# Nanobody mutations against a DUF2007 domain-containing protein

A loop methionine stands out in the binding site on this DUF2007 domain-containing protein from Candidatus Anoxychlamydiales bacterium. The site also takes in a largely hydrophobic strand and several glutamates. All structures and effects described here came from a predictive model, and none was measured.

Target sequence: MSEIVCIKIFIDKLKAEICKDYLSKEGIVSYLNSDDCGGLEPQMAIHGVKLMVNEEDSKRALALISDLETN

Starting nanobody: QVQLQESGGGLVQAGGSLRLSCAASGRTSSLFAVGWFRQAPGKEREFVATVFLEVGMIVYADFVKGRFTLSRDNAKNMVYLQMNSLKPEDTAVYYCGAKDEGIYSTRERYYDYWGQGTQVTVSS

Predicted starting complex, target first:
């Protein structure tokens, strides 16, 4: 039973989809959610399009996103 | 490499107000979130409020119900918690917590840096 965590919030849904596709190509399953981080963080419900991954993948996913943002 | 120091706690009557301050020092440019948590005797530390610094998003726990306001002064690396309409059940040690890992979460397990805490006591 792995937790799902939010690693990025987007205003632009298209950028979110591009990032999700990038993670998928790197073998990381990710999810896009625009409400409460899949019910895990109800305080987060009012903010942007959220990119979610399994916690076990979070460090690798964050590193990959960081590389994408700097290039 | 980040140090946090809280101040502003004390004894206040129910209905009163306090303003807590959290001063951050060290490698503060790497911080992703800074927030407030509290712990009453015999209870688990619980989330109060946090700001995610990249986007400036502020999140509050449900029990706050507009009574507390988190604000910040980026130039001074200060985060404040203005607490109004205080109740006896707000009595706790209040901790400033911070994190540099880029996970958007209000759960304490994702916060790596902690202050020593400041006591808030609300008398009836």
């Amino acid at each position: 039973m792995s937790e799902i965590v939010c690693i990025k919030i987007f205003i632009d849904k298209l950028k979110a989809e591009i990032c999700k596709d990038y993670l998928s190509k790197e073998g990381i399953v990710s999810y896009l959610n625009s409400d409460d981080c899949g019910g895990l963080e109800p305080q987060m419900a009012i903010h942007g399009v959220k990119l979610m991954v399994n916690e076990e993948d979070s460090k690798r996913a964050l590193a990959l996103i960081s590389d994408l943002e700097t290039n | 490499q980040v140090q946090l120091q809280e101040s502003g706690g004390g004894l206040v009557q129910a209905g009163g107000s306090l303003r807590l301050s959290c001063a951050a020092s060290g490698r503060t440019s790497s911080l992703f979130a800074v927030g407030w948590f509290r712990q009453a005797p015999g209870k688990e530390r619980e989330f109060v409020a946090t700001v995610f610094l990249e986007v400036g998003m502020i999140v509050y726990a449900d029990f706050v119900k507009g009574r507390f306001t988190l604000s910040r002064d980026n130039a001074k690396n200060m985060v404040y918690l203005q607490m109004n309409s205080l109740k006896p059940e707000d009595t706790a040690v209040y901790y400033c917590g911070a994190k540099d890992e880029g996970i958007y979460s209000t759960r304490e397990r994702y916060y790596d840096y902690w202050g020593q805490g400041t006591q808030v006591t609300v008398s009836s």

Residues were numbered sequentially along each chain, without an antibody numbering scheme. Each mutant was compared with the parent sequence, meaning the best design up to that point.

## Valine in place of Phe52, tyrosine in place of Thr106

In the nanobody, Phe52 of CDR2 lay against target Met44, and Thr106 of CDR3 hydrogen-bonded to target Glu41 through both backbone and side chain. The double mutant was a far poorer predicted binder. No reliable pose emerged, so the loss could not be assigned to either mutation.

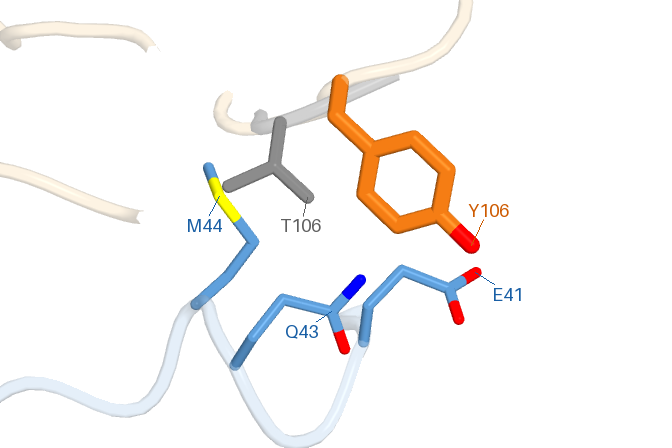
Tyrosine in place of Thr106 near target Glu41, Gln43 and Met44, with the old side chain gray, the new one orange and target residues blue. Only one of the repeated predictions is pictured each time, with dashes for its possible hydrogen bonds; the discussion ignores those that don't recur across predictions.

## Valine in place of Phe52, histidine in place of Arg109

The same valine was paired with a mutation at CDR3 Arg109, which formed salt bridges with target Glu3 and Glu55. The calculation strongly disfavored this pair and could not place the nanobody with confidence. Reduced cover for Met44, loss of positive charge, or both may have been responsible.

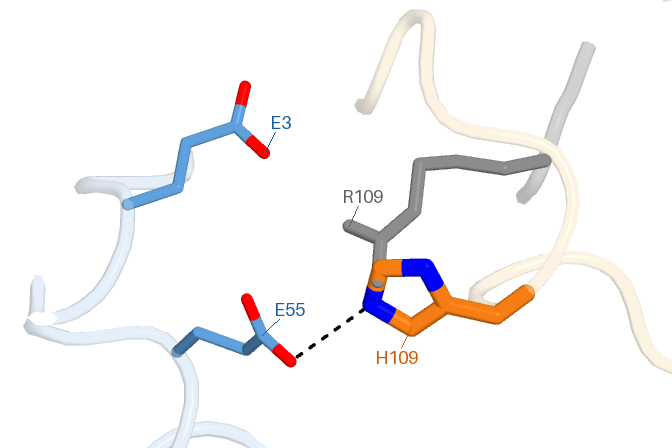
Histidine in place of Arg109, with target Glu3 and Glu55.

## Phenylalanine in place of Tyr110

Tyr110 of CDR3 hydrogen-bonded to target Glu3 and Glu55 and rested on Val5 and Glu55. Removing its hydroxyl was predicted to strengthen binding, and the mutant became the parent sequence. Phenylalanine kept the packing without the hydrogen bonds. The hydroxyl may have added little where Arg109 already engaged both glutamates.

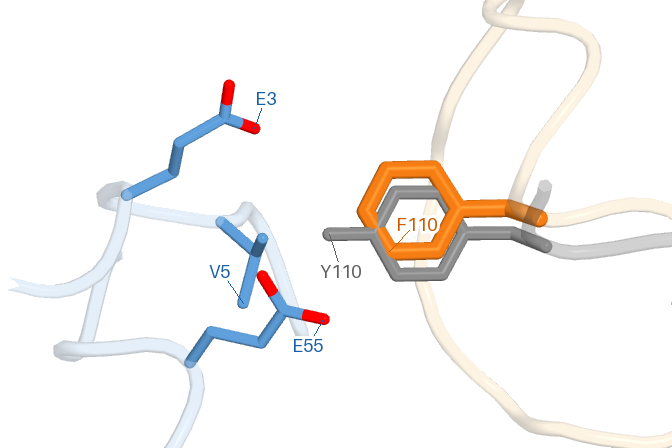
Phenylalanine in place of Tyr110, with target Glu3, Val5 and Glu55.

## Asparagine in place of Lys99, threonine in place of Asp100

Neither of these CDR3 residues had a lasting contact with the target. Together the mutations were predicted to be advantageous, and both were carried forward. The new residues also stayed off the target, so contacts did not explain the gain, although an effect on loop shape was possible.

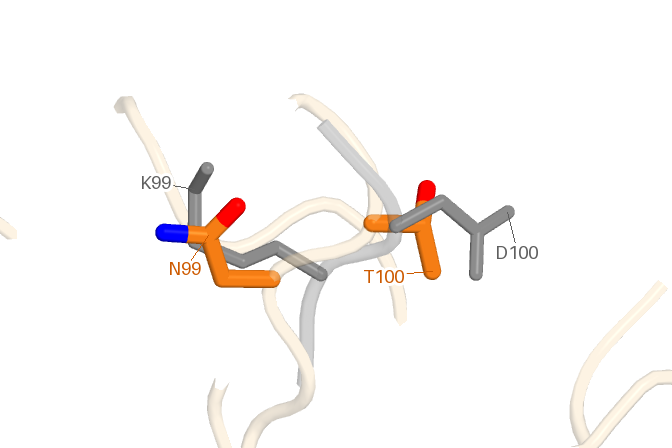
Asparagine in place of Lys99 and threonine in place of Asp100, with no target residue close enough to draw.

## Glutamine in place of Met57

In the parent sequence, Met57 of CDR2 touched target Ile9. The mutation was predicted to stabilize the complex and was retained. Gln57 lay against target Ile46 and hydrogen-bonded to the backbone of His47. Nanobody Phe52 and Val59 also reached Ile46, and Glu54 reached target Lys8, while Val59 left Gln43. The amide probably anchored CDR2 in a way that methionine could not.

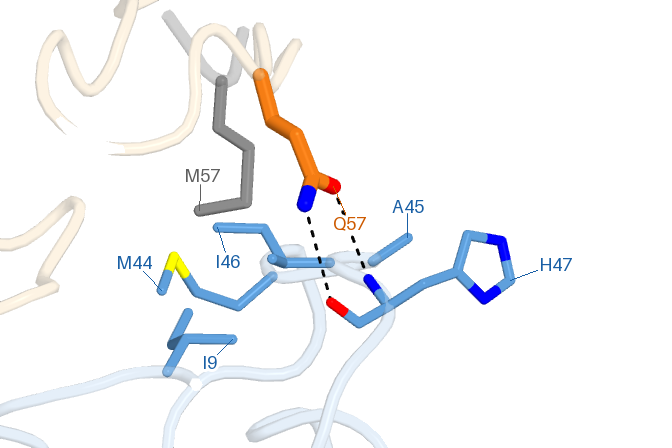
Glutamine in place of Met57, with target Ile9, Ile46 and His47.

## Methionine in place of Tyr104

Tyr104 of CDR3 made a main-chain hydrogen bond with target Cys6 and covered the strand from Cys6 to Ile9. Methionine was predicted to weaken binding greatly. The hydrogen bond survived, but contact with Ile7 did not. Nanobody Phe52 and Val59 lost Ile46 and Glu54 lost Lys8, while Val59 and Thr106 picked up target Gln43. The flexible, unbranched side chain may have seated the loops less well.

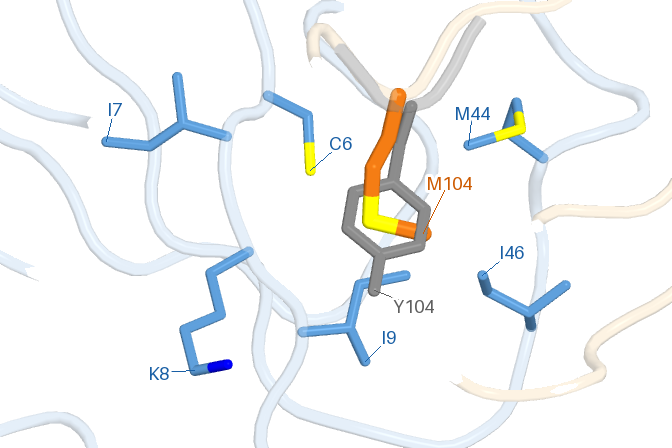
Methionine in place of Tyr104, with target Cys6 to Ile9, Met44 and Ile46.

## Aspartate in place of Gly102, phenylalanine in place of Tyr104

Gly102 of CDR3 only grazed target Cys6, Ile7 and Leu62, close to where Tyr104 covered the strand. This mutant was a much poorer predicted binder. Phe104 preserved the tyrosine's contacts and Asp102 pressed on Leu62, but nanobody Phe52 lost Ile46 and Glu54 lost Lys8. A carboxylate against leucine was a plausible cause, though neither mutation was tested alone.

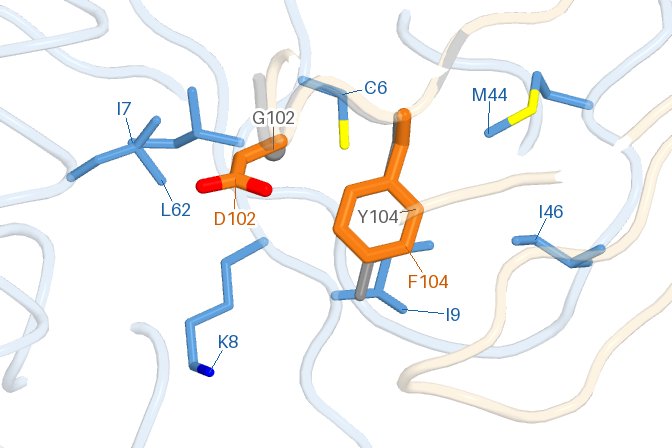
Aspartate in place of Gly102 and phenylalanine in place of Tyr104, with target Cys6 to Ile9 and Leu62.

## Glycine in place of Arg109

This mutation removed the side chain that bridged target Glu3 and Glu55. It was predicted to destabilize the complex. Glycine made no persistent contact, suggesting that the salt bridges had helped hold CDR3 on this acidic patch.

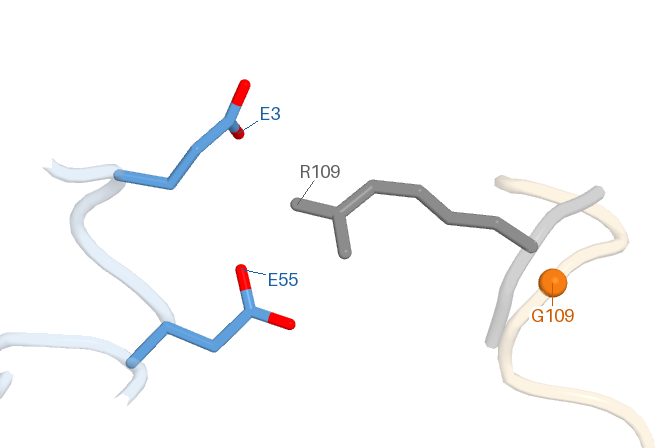
Glycine in place of Arg109, with target Glu3 and Glu55.

## Serine in place of Phe52

Nanobody Phe52 now lay across both Met44 and Ile46 of the target. Serine was predicted to be severely damaging, and no dependable pose was found. A small polar residue presumably could not cover these hydrophobic side chains.

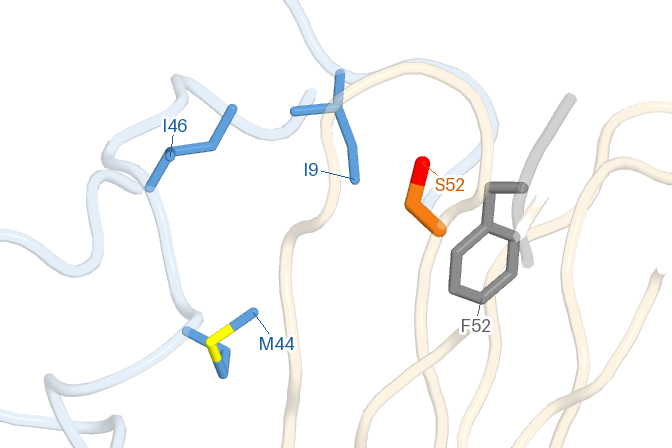
Serine in place of Phe52, with target Ile9, Met44 and Ile46.

## Leucine in place of Tyr104

Here a branched aliphatic residue replaced the ring that spanned target Cys6 to Ile9. Leucine was predicted to be tolerated, with no clear gain, and the parent sequence was kept. It retained the main-chain bond and the strand contacts, including Ile7. Nanobody Phe52 and Val55 gained Ile9, Val59 traded Met44 for Gln43, Glu54 lost Lys8, and Phe110 lost Val5. Hydrophobic shape apparently mattered more at position 104 than aromaticity.

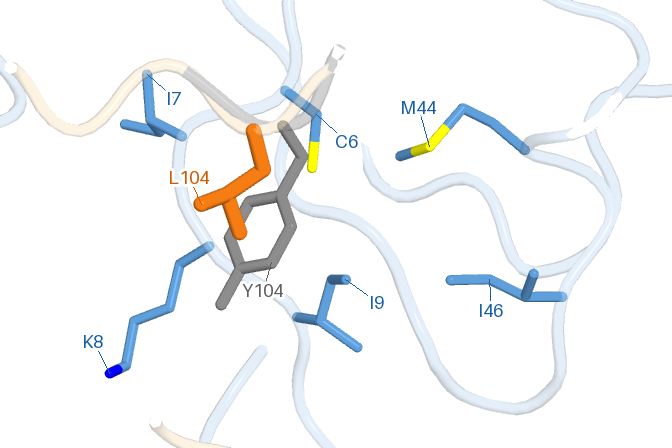
Leucine in place of Tyr104, with target Cys6 to Ile9, Met44 and Ile46.

## Tyrosine in place of Arg109

A neutral ring replaced the arginine paired with target Glu3 and Glu55. The calculation heavily disfavored it. Tyr109 only brushed Glu55, and nanobody Thr106 lost a contact with Met44. The larger penalty than with glycine suggested that poorly fitting bulk compounded the loss of charge.

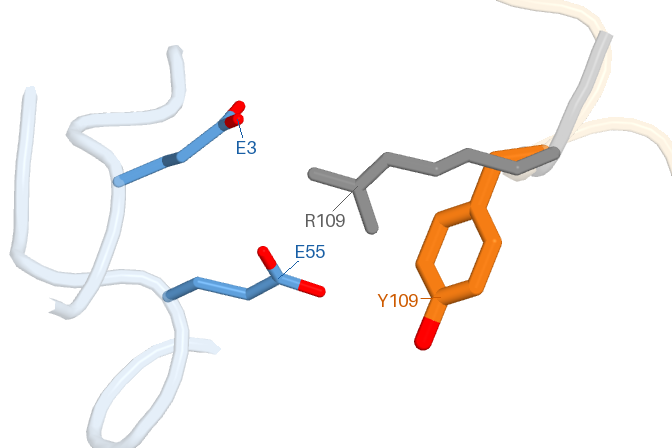
Tyrosine in place of Arg109, with target Glu3 and Glu55.

## Histidine in place of Phe32

Phe32 of CDR1 had no regular contact with the target. Histidine left predicted binding essentially unchanged and was not adopted. It too lay outside the interface, which probably explained the neutral result, although nanobody Glu54 lost its packing on Lys8.

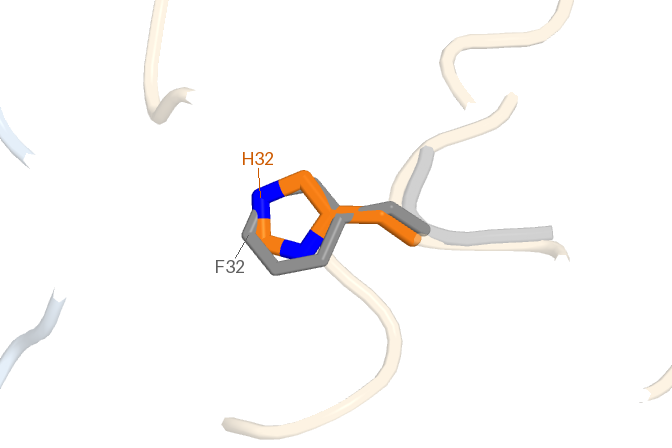
Histidine in place of Phe32, with no target residue close enough to draw.

## Lysine in place of Gln57, alanine in place of Gly102

Nanobody Gln57 touched target Ile46 and bonded to the His47 backbone, while Gly102 skimmed Cys6, Ile7 and Leu62. The pair was predicted to weaken binding. Lys57 kept Ile46 but lacked the hydrogen bond, and Ala102 met Leu62. Nanobody Val59 shifted from Met44 to Gln43, and Glu54 lost Lys8. The missing bond or crowding at position 102 could each have contributed.

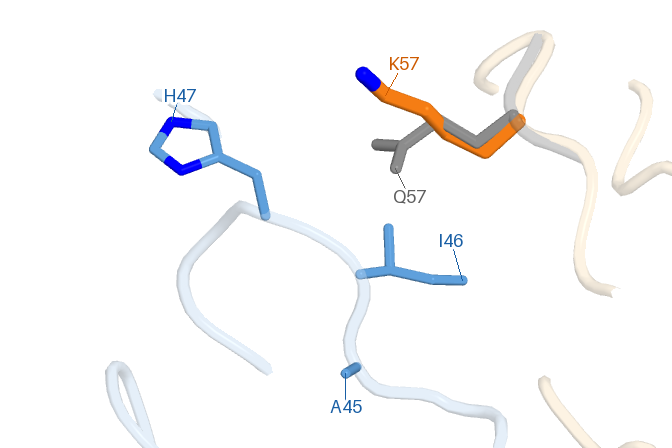
Lysine in place of Gln57, with target Ala45, Ile46 and His47.

## Asparagine in place of Asp112

Asp112 of CDR3 did not engage the target consistently. The calculation was indifferent to the mutation, and the parent sequence stood. Asparagine made no stable contact either, so the charge here seemed unimportant.

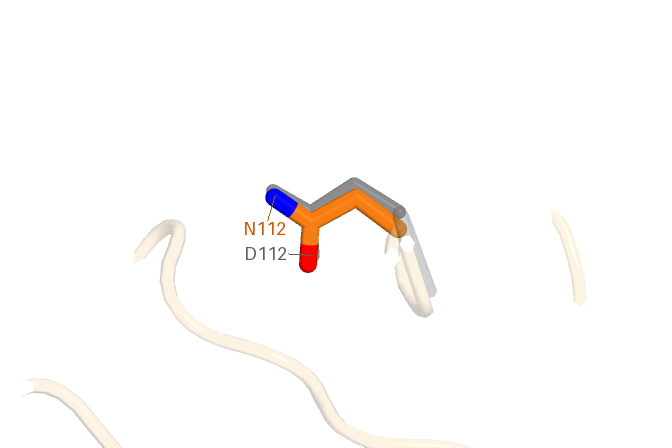
Asparagine in place of Asp112, with no target residue close enough to draw.

## Leucine in place of Phe52, phenylalanine in place of Arg109

These mutations altered the nanobody's contacts with target Met44 and Ile46, and with Glu3 and Glu55, respectively. They were predicted to destabilize the complex sharply, leaving no credible pose. Given the result for Tyr109, a ring at position 109 might have sufficed for the loss, so the effect of Leu52 remained unknown.

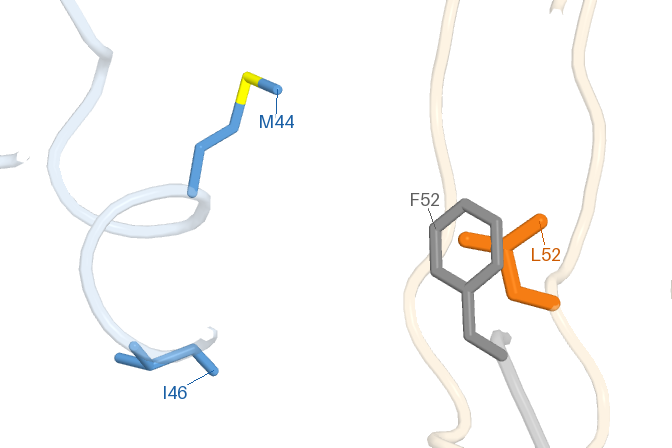
Leucine in place of Phe52, with target Met44 and Ile46.

## Aspartate in place of Tyr104

A short acidic side chain replaced the tyrosine lying along target Cys6 to Ile9. It was predicted to be highly damaging, and the model settled on no trustworthy arrangement. Burying a charge against this mostly nonpolar strand was probably costly.

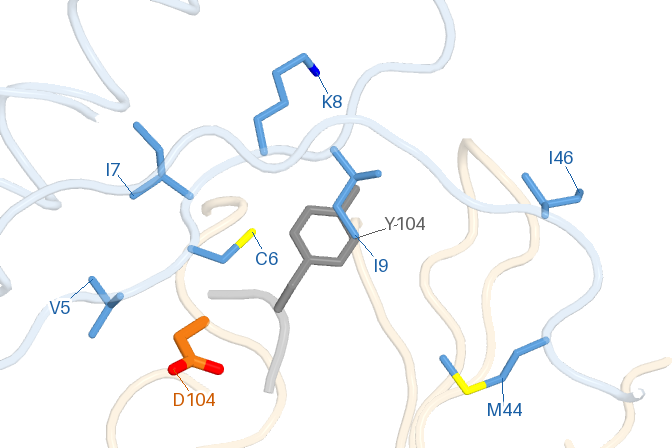
Aspartate in place of Tyr104, with target Val5 to Ile9, Met44 and Ile46.

## The best design and the preferences of the site

The best design carried glutamine in place of Met57, asparagine in place of Lys99, threonine in place of Asp100 and phenylalanine in place of Tyr110. It was a far better predicted binder than the starting nanobody, with an interface modelled at moderate confidence.

Final sequence: QVQLQESGGGLVQAGGSLRLSCAASGRTSSLFAVGWFRQAPGKEREFVATVFLEVGQIVYADFVKGRFTLSRDNAKNMVYLQMNSLKPEDTAVYYCGANTEGIYSTRERFYDYWGQGTQVTVSS

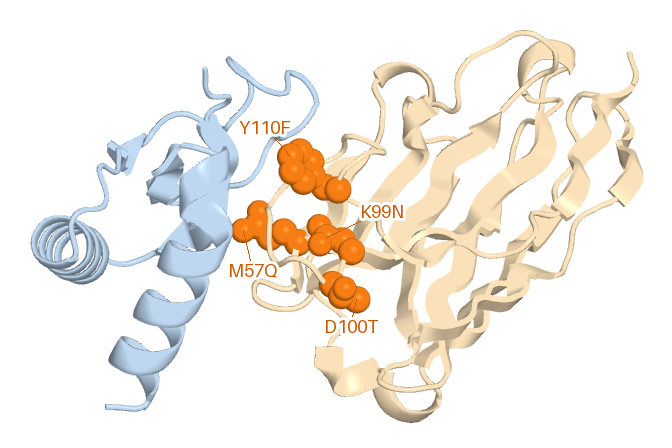
The final complex, with the target pale blue, the nanobody pale orange and the side chains that differ from the start as orange spheres.

The predictions favored hydrophobic cover in the middle of the site: phenylalanine at nanobody position 52 over target Met44 and Ile46, and tyrosine or leucine at 104 along Cys6 to Ile9. Around this core they favored arginine at 109 for Glu3 and Glu55, phenylalanine at 110 against Val5 and Glu55, and glutamine at 57 for the His47 backbone. Asn99 and Thr100 were favored as a pair despite lying outside the interface.

Nanobody Ser105 and Thr106 also hydrogen-bonded to target Glu41, and Arg107 and Glu54 formed salt bridges with Glu3 and Lys8, respectively, although Glu54 sat near the like-charged Glu69. None of these four was tested alone.

The calculation argued against serine at 52, methionine or aspartate at 104, and loss of the positive charge at 109, especially to a bulky ring. Both mutants that enlarged Gly102 were also disfavored, but each carried a second mutation, so the case for keeping glycine there remained tentative.